Editing a minibinder against long-chain-fatty-acid ligase 1

The target is long-chain-fatty-acid ligase 1, isoform X1, from Malacalcyonacea, or possibly one domain of it.

Target sequence: MSSDLNLAGICGVGIRNGTLNIIGRKKSIFKLSQGEYVAPDKIENIYIKSPYVAQAFVHGDGLKSCIVGIIVPDEEILMGWATENSLSKTFNELCHNEHVKDMILKDIVARGKEAKLASFEQVKNIKLHSELFSVENGLLTPTLKSKRLTVQKRFAKELHQLLI

Starting binder sequence: SPLTPEEERILERFGDAYEKAVDDGIPQGIKYTDNEFRILRRVLKRMYDAKHVPEPYTYLPMDFIKLAIDAIEKYLNQ

Folding the sequences together gives this model.
């Protein structure tokens, strides 16, 4: 009877007087299939130290042994890189380029190694996304934190494909 | 098999409360009748036993589903 824990596996639930009560946590934590705990905020804060990264969203599924990410690249930095590499592409086109994805993945993994992230705390793959998360598009709270379940729902298909 | 309209309404309230508790950090309370709790338990147990959560509820994690089942069973058996 293994427990498939993720972000909500730490939420509290109880029933009193016919009322089902749900209490979330201040910080998100989820558990991978092998029992390891992951704090996605910690990993995201490490990955944004990469000059190529404007925003990072780290995701895991309790039925899986690995984590994945959605990265919004820094447009100015990435366009500069493209020029240095003789790529005449728009920012959106670069976000669909496999060489760009591989370069950014290598850079953020290097940041994770510098921060001494364990192997299970490193994303195994990423999707690049060309639009910033914002309060206006409903992906950030007013305090500029990712609305994790809203983002998960918005990118459900992409995240599923990354975790196969 | 697809959710009945009643199952959908009950599950939707559950999912919405979970989402708000997680995303917004605001404790949520949902008033259910005992019959609605029986329906919710049946739906959640079906999902847990199959290890499958239907769209659009895939964000509900299996261990949270298990905790909710256990809480409902404790409540209904008192």
């Amino acid at each position: 009877m293994s427990s498939d824990l993720n972000l909500a596996g730490i939420c509290g639930v109880g029933i009193r007087n016919g009322t089902l009560n749900i209490i979330g946590r201040k910080k998100s934590i989820f558990k991978l299939s092998q029992g390891e705990y992951v704090a996605p905020d910690k990993i995201e804060n490490i990955y944004i130290k990469s000059p190529y990264v404007a925003q990072a969203f780290v995701h895991g599924d309790g039925l899986k042994s690995c984590i994945v990410g959605i990265i919004v690249p820094d447009e100015e930095i990435l366009m500069g890189w493209a020029t240095e590499n003789s790529l005449s592409k728009t920012f959106n086109e670069l976000c669909h380029n496999e060489h760009v994805k591989d370069m950014i993945l290598k850079d953020i993994v290097a940041r994770g190694k510098e921060a001494k992230l364990a192997s299970f705390e490193q994303v195994k793959n990423i999707k690049l996304h060309s639009e910033l998360f914002s309060v206006e598009n409903g992906l950030l709270t007013p305090t500029l934190k990712s609305k994790r379940l809203t983002v998960q729902k918005r990118f459900a298909k992409e995240l599923h494909q990354l975790l196969i | 098999s697809p959710l009945t309209p009643e199952e959908e309404r009950i599950l939707e309230r559950f999912g919405d409360a979970y989402e708000k508790a997680v995303d917004d950090g605001i404790p949520q309370g949902i008033k259910y009748t005992d019959n609605e709790f029986r329906i919710l338990r049946r739906v959640l147990k079906r999902m847990y036993d199959a290890k499958h959560v239907p769209e659009p509820y895939t964000y509900l994690p299996m261990d949270f589903i298990k905790l909710a089942i256990d809480a409902i069973e404790k409540y209904l058996n008192q």

All structures and binding effects described here come from computed predictions, and none has been measured.

Mutant E19Q+G29P+D63E ranks about the same as the starting design, which remains the baseline. In the binder's first helix, Glu19 forms a salt bridge with target Lys153. Gln19 replaces it with a hydrogen bond and keeps the contacts with target Leu149 and Thr150. Binder Pro29 only grazes the target, as the glycine did, while Glu63 in the third helix reaches target Ile10. A little packing is added elsewhere, but the backbone hydrogen bond between binder Gln28 and target Ile22 disappears, so gains and losses may cancel.

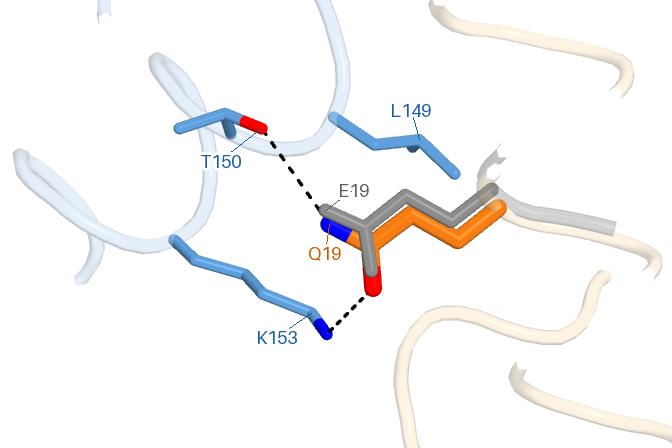
E19Q is shown with target Leu149, Thr150 and Lys153, with the old side chain in gray, the new one in orange and target residues in blue. In every panel, a dashed line is a polar contact in that particular model; the description keeps to bonds found in a majority of the models.

Y32W leaves predicted affinity essentially unchanged. This binder loop residue hydrogen bonds to target Gly18 backbone to backbone, which either side chain allows. The larger tryptophan also leans against target Leu20, to no evident benefit, and the edit is not kept.

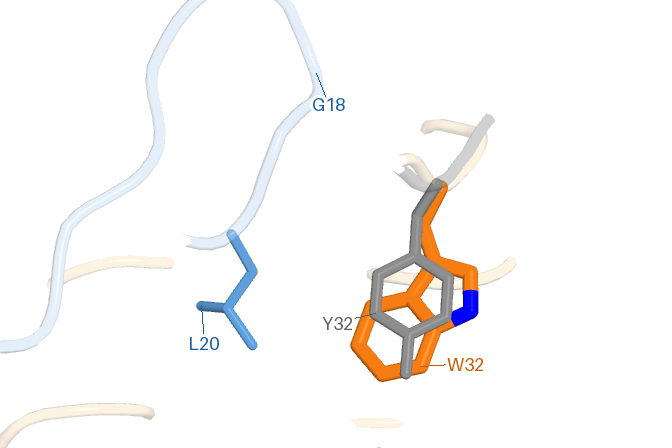
Y32W is shown beside target Gly18 and Leu20.

With D23L, predicted affinity is lower. Asp23, in the binder's first helix, hydrogen bonds to the backbone of target Arg148, Leu149 and Thr150 and to the Thr150 side chain. A carboxylate is well suited to the exposed backbone NH groups at the start of a helix like this one. Leucine's side chain cannot accept hydrogen bonds and retains only the contact with target Lys147, whose salt bridge to binder Asp24 also goes. Losing this polar network is the likely cost, and Asp23 stays.

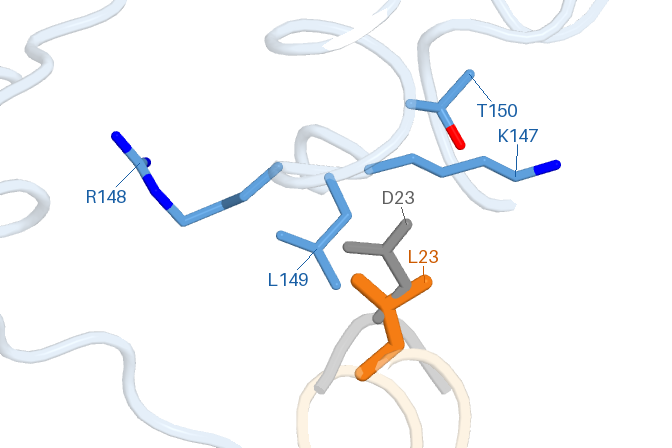
D23L is shown with target Lys147, Arg148, Leu149 and Thr150.

Y59F ranks level with the baseline and is set aside. In this binder loop, both rings rest against target Leu149 and Lys153, which suggests that the tyrosine hydroxyl contributes little.

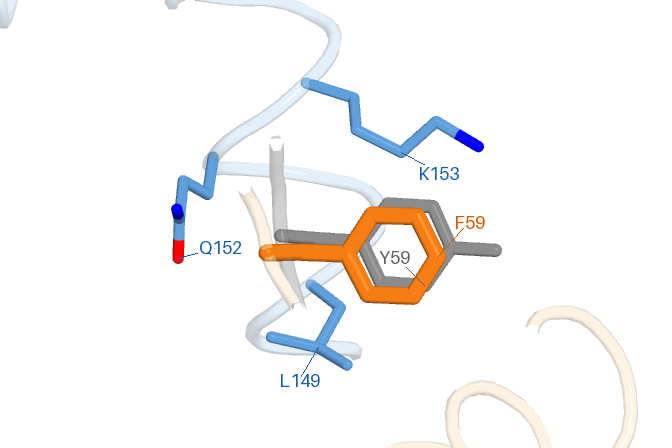
Y59F is shown near target Leu149, Gln152 and Lys153.

Y59W also makes no appreciable difference to the ranking. The larger ring meets the same target residues, Leu149 and Lys153, and finds no new partner. The site appears to accept aromatic rings of different sizes, and the baseline keeps its tyrosine.

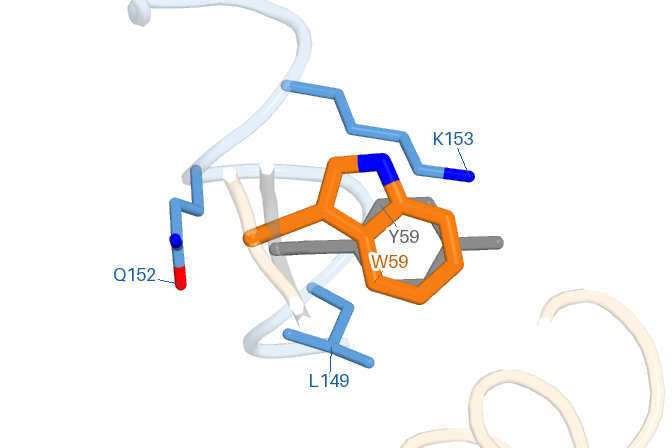
Y59W is shown near target Leu149, Gln152 and Lys153.

For A21L, predicted affinity holds steady. Ala21 in the binder's first helix touches target Ile22, and leucine extends that contact to target Ile23 and Gly24. There is evidently room for a larger side chain, but the added contacts do not improve the rank, and the edit is dropped.

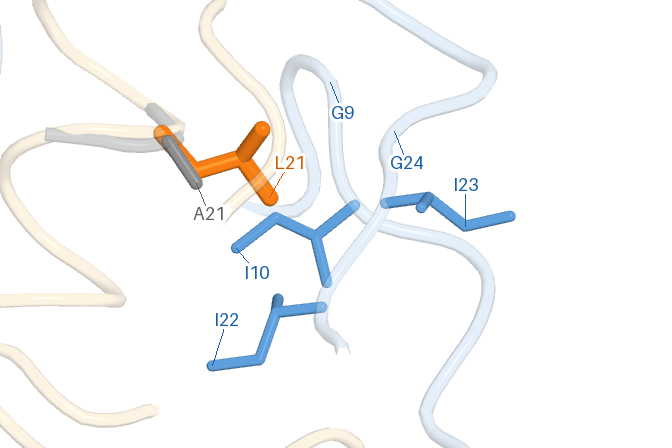
A21L is shown with target Gly9, Ile10, Ile22, Ile23 and Gly24.

Mutant D23Y+Y59E+L67W ranks far worse. The prediction cannot place this binder reliably, so its new contacts are unknown. The edits remove the hydrogen-bonding carboxylate of binder Asp23, put a charge where Tyr59 lay against target Leu149 and Lys153, and enlarge a third-helix residue that only brushed target Cys11 and Val13. Given D23L, losing the aspartate probably contributes, but the effects cannot be separated.

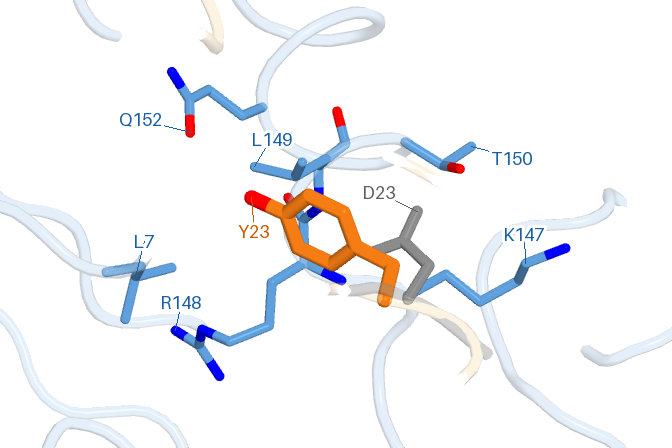
D23Y, laid onto the baseline's pose, is shown with target Lys147, Arg148, Leu149 and Thr150.

Predicted affinity is lower for D23V+I30Y+F64M. Binder Val23 makes no lasting contact in place of the aspartate's network. In the binder's strand, Tyr30 preserves the backbone hydrogen bond to target Leu20. In the third helix, Met64 keeps the phenylalanine's contacts with target Cys11 and Ile22 but not Val13. The binder also shifts: its Tyr18 and Val22 leave target Leu149, and its Glu19 loses the salt bridge to target Lys153, while new contacts form at target Val13 and Asn21. The missing aspartate is again a plausible cause, though not an isolated one, and the baseline stands.

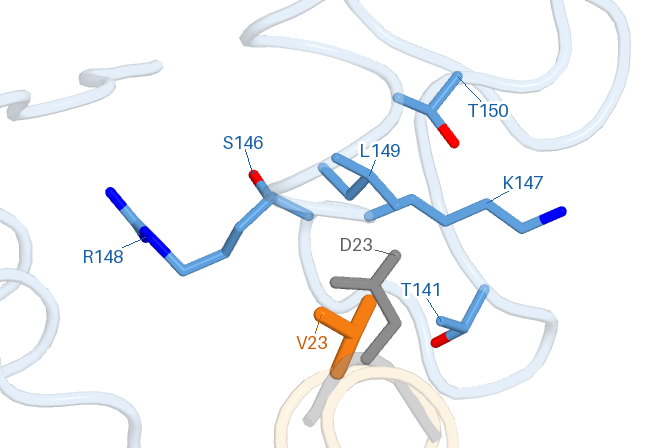
D23V is shown with target Thr141 and the stretch from Ser146 to Thr150.

I30V ranks about the same and is not kept. The hydrogen bond to target Leu20 runs between backbones and survives the shorter side chain. The salt bridge between binder Asp24 and target Lys147 disappears without an evident penalty, which suggests that its loss was not the main problem in D23L.

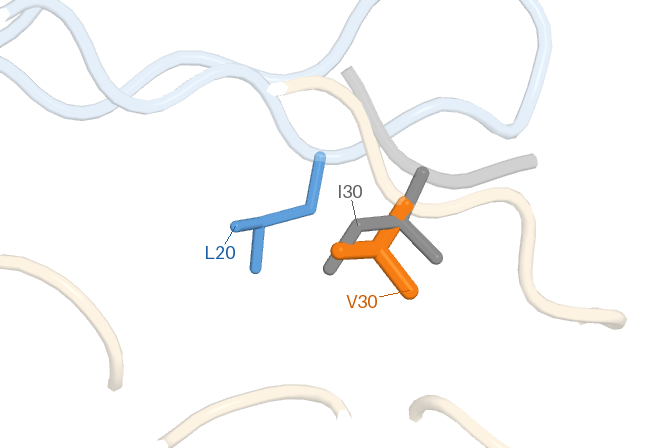
I30V is shown next to target Leu20.

Mutant E19I+F37Y+Y59F ranks far better and becomes the baseline. In the binder's second helix, Tyr37 keeps the phenylalanine's contacts with target Ile15, Gly18 and Leu20, and its hydroxyl adds hydrogen bonds to the backbone of Gly18 and Leu20. Binder Tyr32 meanwhile loses its backbone bond to that glycine. Binder Ile19 gives up the glutamate's polar bonds and lies against target Leu149, Thr150 and Lys153, and the lysine now forms salt bridges with binder Glu12 and Asp16. Binder Phe59 contacts target Gln152 and Lys153. Since Y59F alone was neutral, the gain probably comes from E19I, F37Y or both, but this mutant cannot divide the credit.

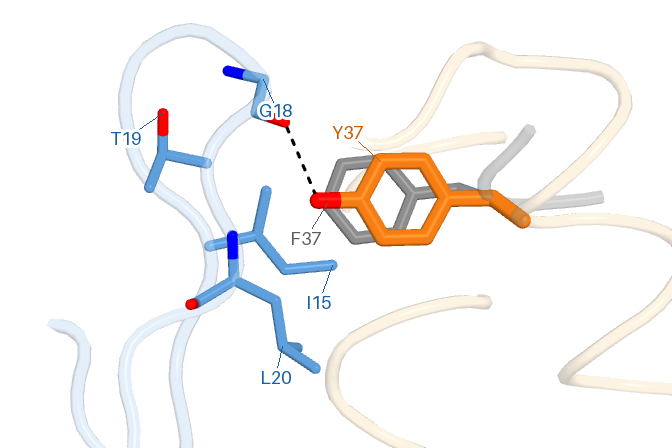
F37Y is shown with target Ile15, Gly18, Thr19 and Leu20.

With I19Y+Y37W+E55Y, predicted affinity is far lower than for the new baseline. Binder Trp37 still touches target Ile15 and Leu20 but lacks the tyrosine's hydrogen bonds to the backbone. Binder Tyr19 forms hydrogen bonds to target Leu149 and Thr150, yet the salt bridges from binder Glu12 and Asp16 to target Lys153 vanish. In a binder loop, Tyr55 loses the contacts that Glu55 had with target Lys157 and His160. Any of these bulkier residues could be a poor fit, and none is kept.

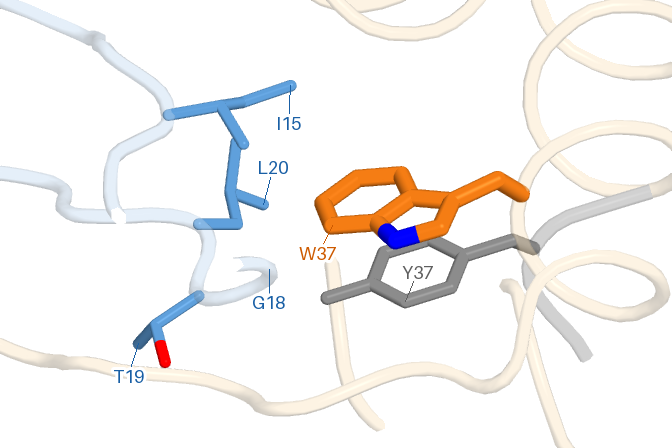
Y37W is shown with target Ile15, Gly18, Thr19 and Leu20.

The single edit I19T ranks worse. Threonine still touches target Leu149 and Lys153 and hydrogen bonds to the lysine, but it no longer contacts target Thr150. Binder Glu12 and Asp16 again lose their salt bridges to Lys153. A mid-sized hydrophobic residue seems to serve better here, perhaps because it covers the helix surface while leaving the lysine's charged tip to nearby acids. Ile19 stays.

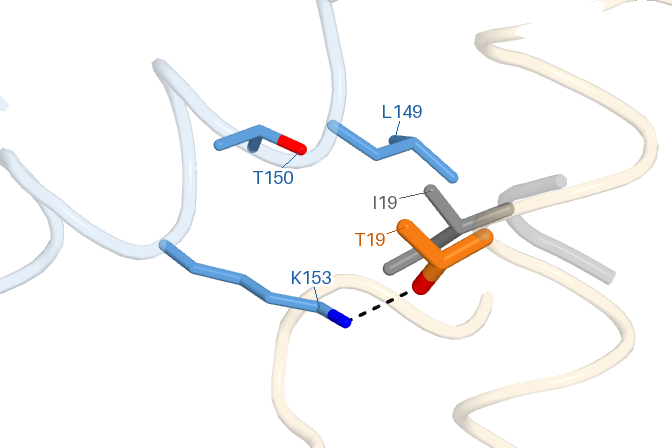
I19T is shown against target Leu149, Thr150 and Lys153.

Predicted affinity is higher with E55V, and the edit joins the baseline. Binder Glu55 lay against target Lys157 and His160 without forming a salt bridge. Valine keeps those contacts and adds target Ala156, although binder Pro56 eases away from target Lys153. A compact nonpolar side chain probably suits this helix face better than a carboxylate that has no firm charge partner.

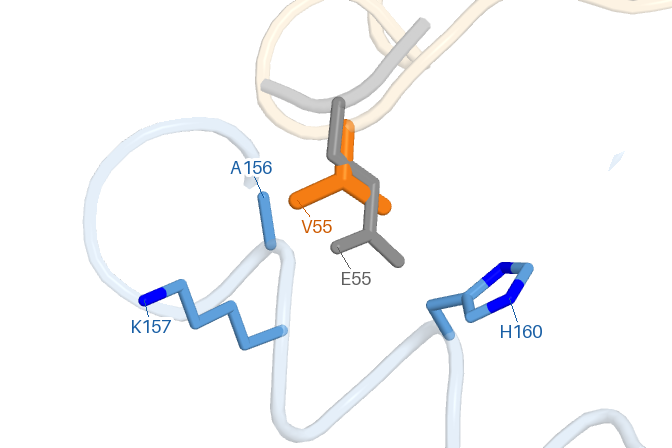
E55V is shown with target Ala156, Lys157 and His160.

Mutant E12G+Y18W+P56V ranks on a par with this baseline and is not carried forward. In the binder's first helix, Trp18 retains the tyrosine's contacts with target Cys11 and Leu149 and also reaches target Gly24. Binder Glu12 is by now only in marginal contact with target Lys153, so glycine may remove little. In the binder loop, Val56 skims the target much as the proline did.

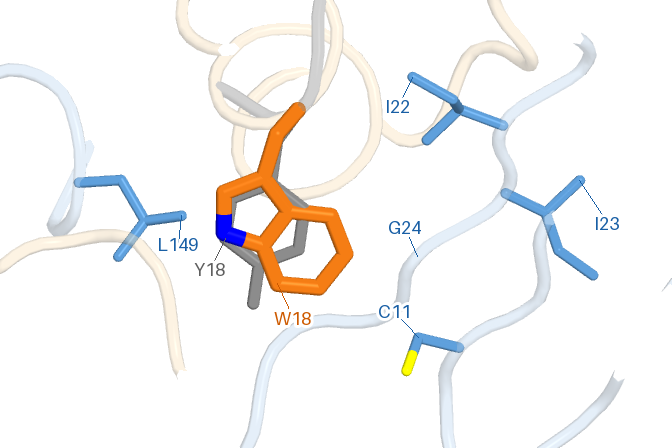
Y18W is shown with target Cys11, Ile22, Ile23, Gly24 and Leu149.

V22Y+G29M+K51W gives far lower predicted affinity, and the baseline stands. In the binder's first helix, Tyr22 keeps the valine's contact with target Leu149, reaches target Ile10 and hydrogen bonds to the backbone of target Lys27. Met29 in the binder's strand settles against target Thr19, which the glycine only grazed. In a binder loop, Trp51 loses the lysine's faint contact with target Leu63. These contacts do not explain so large a drop.

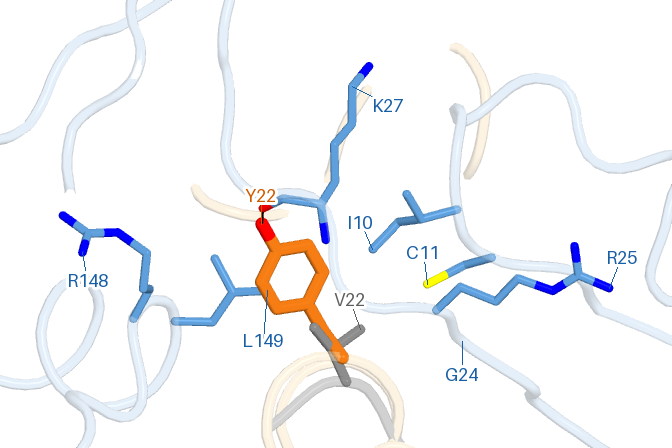
V22Y is shown among target residues including Ile10, Lys27, Arg148 and Leu149.

Mutant Q28M+Y37F+F59K ranks far worse and is discarded. Met28 in the binder's strand preserves the backbone hydrogen bond to target Ile22. Binder Phe37 keeps the ring contacts but loses the hydrogen bonds to target Gly18 and Leu20, while binder Tyr32 regains its backbone bond to Gly18. Binder Lys59 leaves target Lys153, possibly through charge repulsion, and instead touches target Leu149 and Gln152 and hydrogen bonds to the backbone of target Gly60. The result fits an important role for the Tyr37 hydroxyl, though the other edits may share the blame.

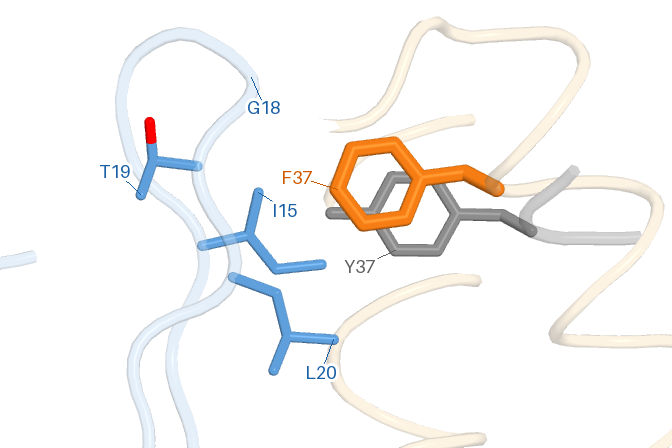
Y37F is shown with target Ile15, Gly18, Thr19 and Leu20.

The best design overall carries E19I+F37Y+E55V+Y59F. It ranks far better than the starting design, and its interface is predicted with confidence.

Final binder sequence: SPLTPEEERILERFGDAYIKAVDDGIPQGIKYTDNEYRILRRVLKRMYDAKHVPVPYTFLPMDFIKLAIDAIEKYLNQ

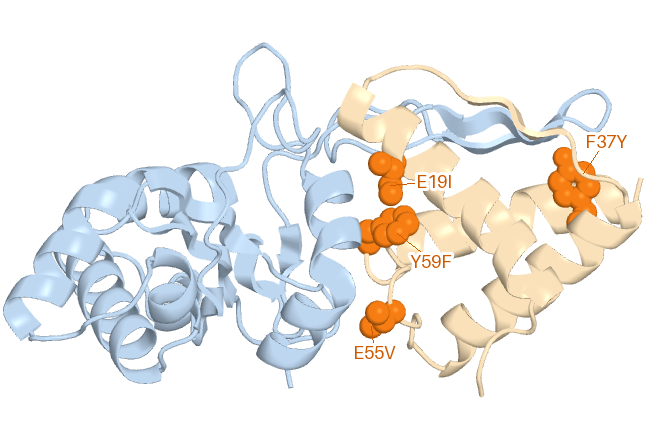
The whole final complex is shown with the target in pale blue, the binder in pale orange and the side chains that differ from the start as orange spheres.

The predictions favor a binder that combines nonpolar packing with hydrogen bonds to exposed target backbone, across two regions. Along the target helix that begins at Arg148, they favor aspartate at binder position 23 to cap the helix, isoleucine at 19 to cover target Leu149 and Lys153, and a compact hydrophobic residue such as valine at 55 against target Ala156, Lys157 and His160. Binder Asp16 supplies a charge partner for Lys153, and position 59 accepts any of the aromatic rings tried.

On the target's strands, the predictions favor tyrosine at binder position 37, whose ring meets target Ile15 while its hydroxyl reaches the backbone of Gly18 and Leu20, although this edit was never tested alone. Binder positions 28 and 30 pair with target Ile22 and Leu20 through the backbone and keep those bonds with different side chains. Around them, binder Phe14, Tyr18, Phe64, Ile72 and Tyr75 cover the nonpolar surface formed by target Cys11, Val13, Ile15, Leu20 and Ile22.

The clearest changes to avoid are replacing binder Asp23 with a hydrophobic residue and replacing Ile19 with the smaller, polar threonine. Combined edits also argue, less directly, against removing the hydroxyl at 37 or placing a charge at 59. Extra bulk at 21, 32 or 59 brings no higher predicted affinity, even where it adds contacts.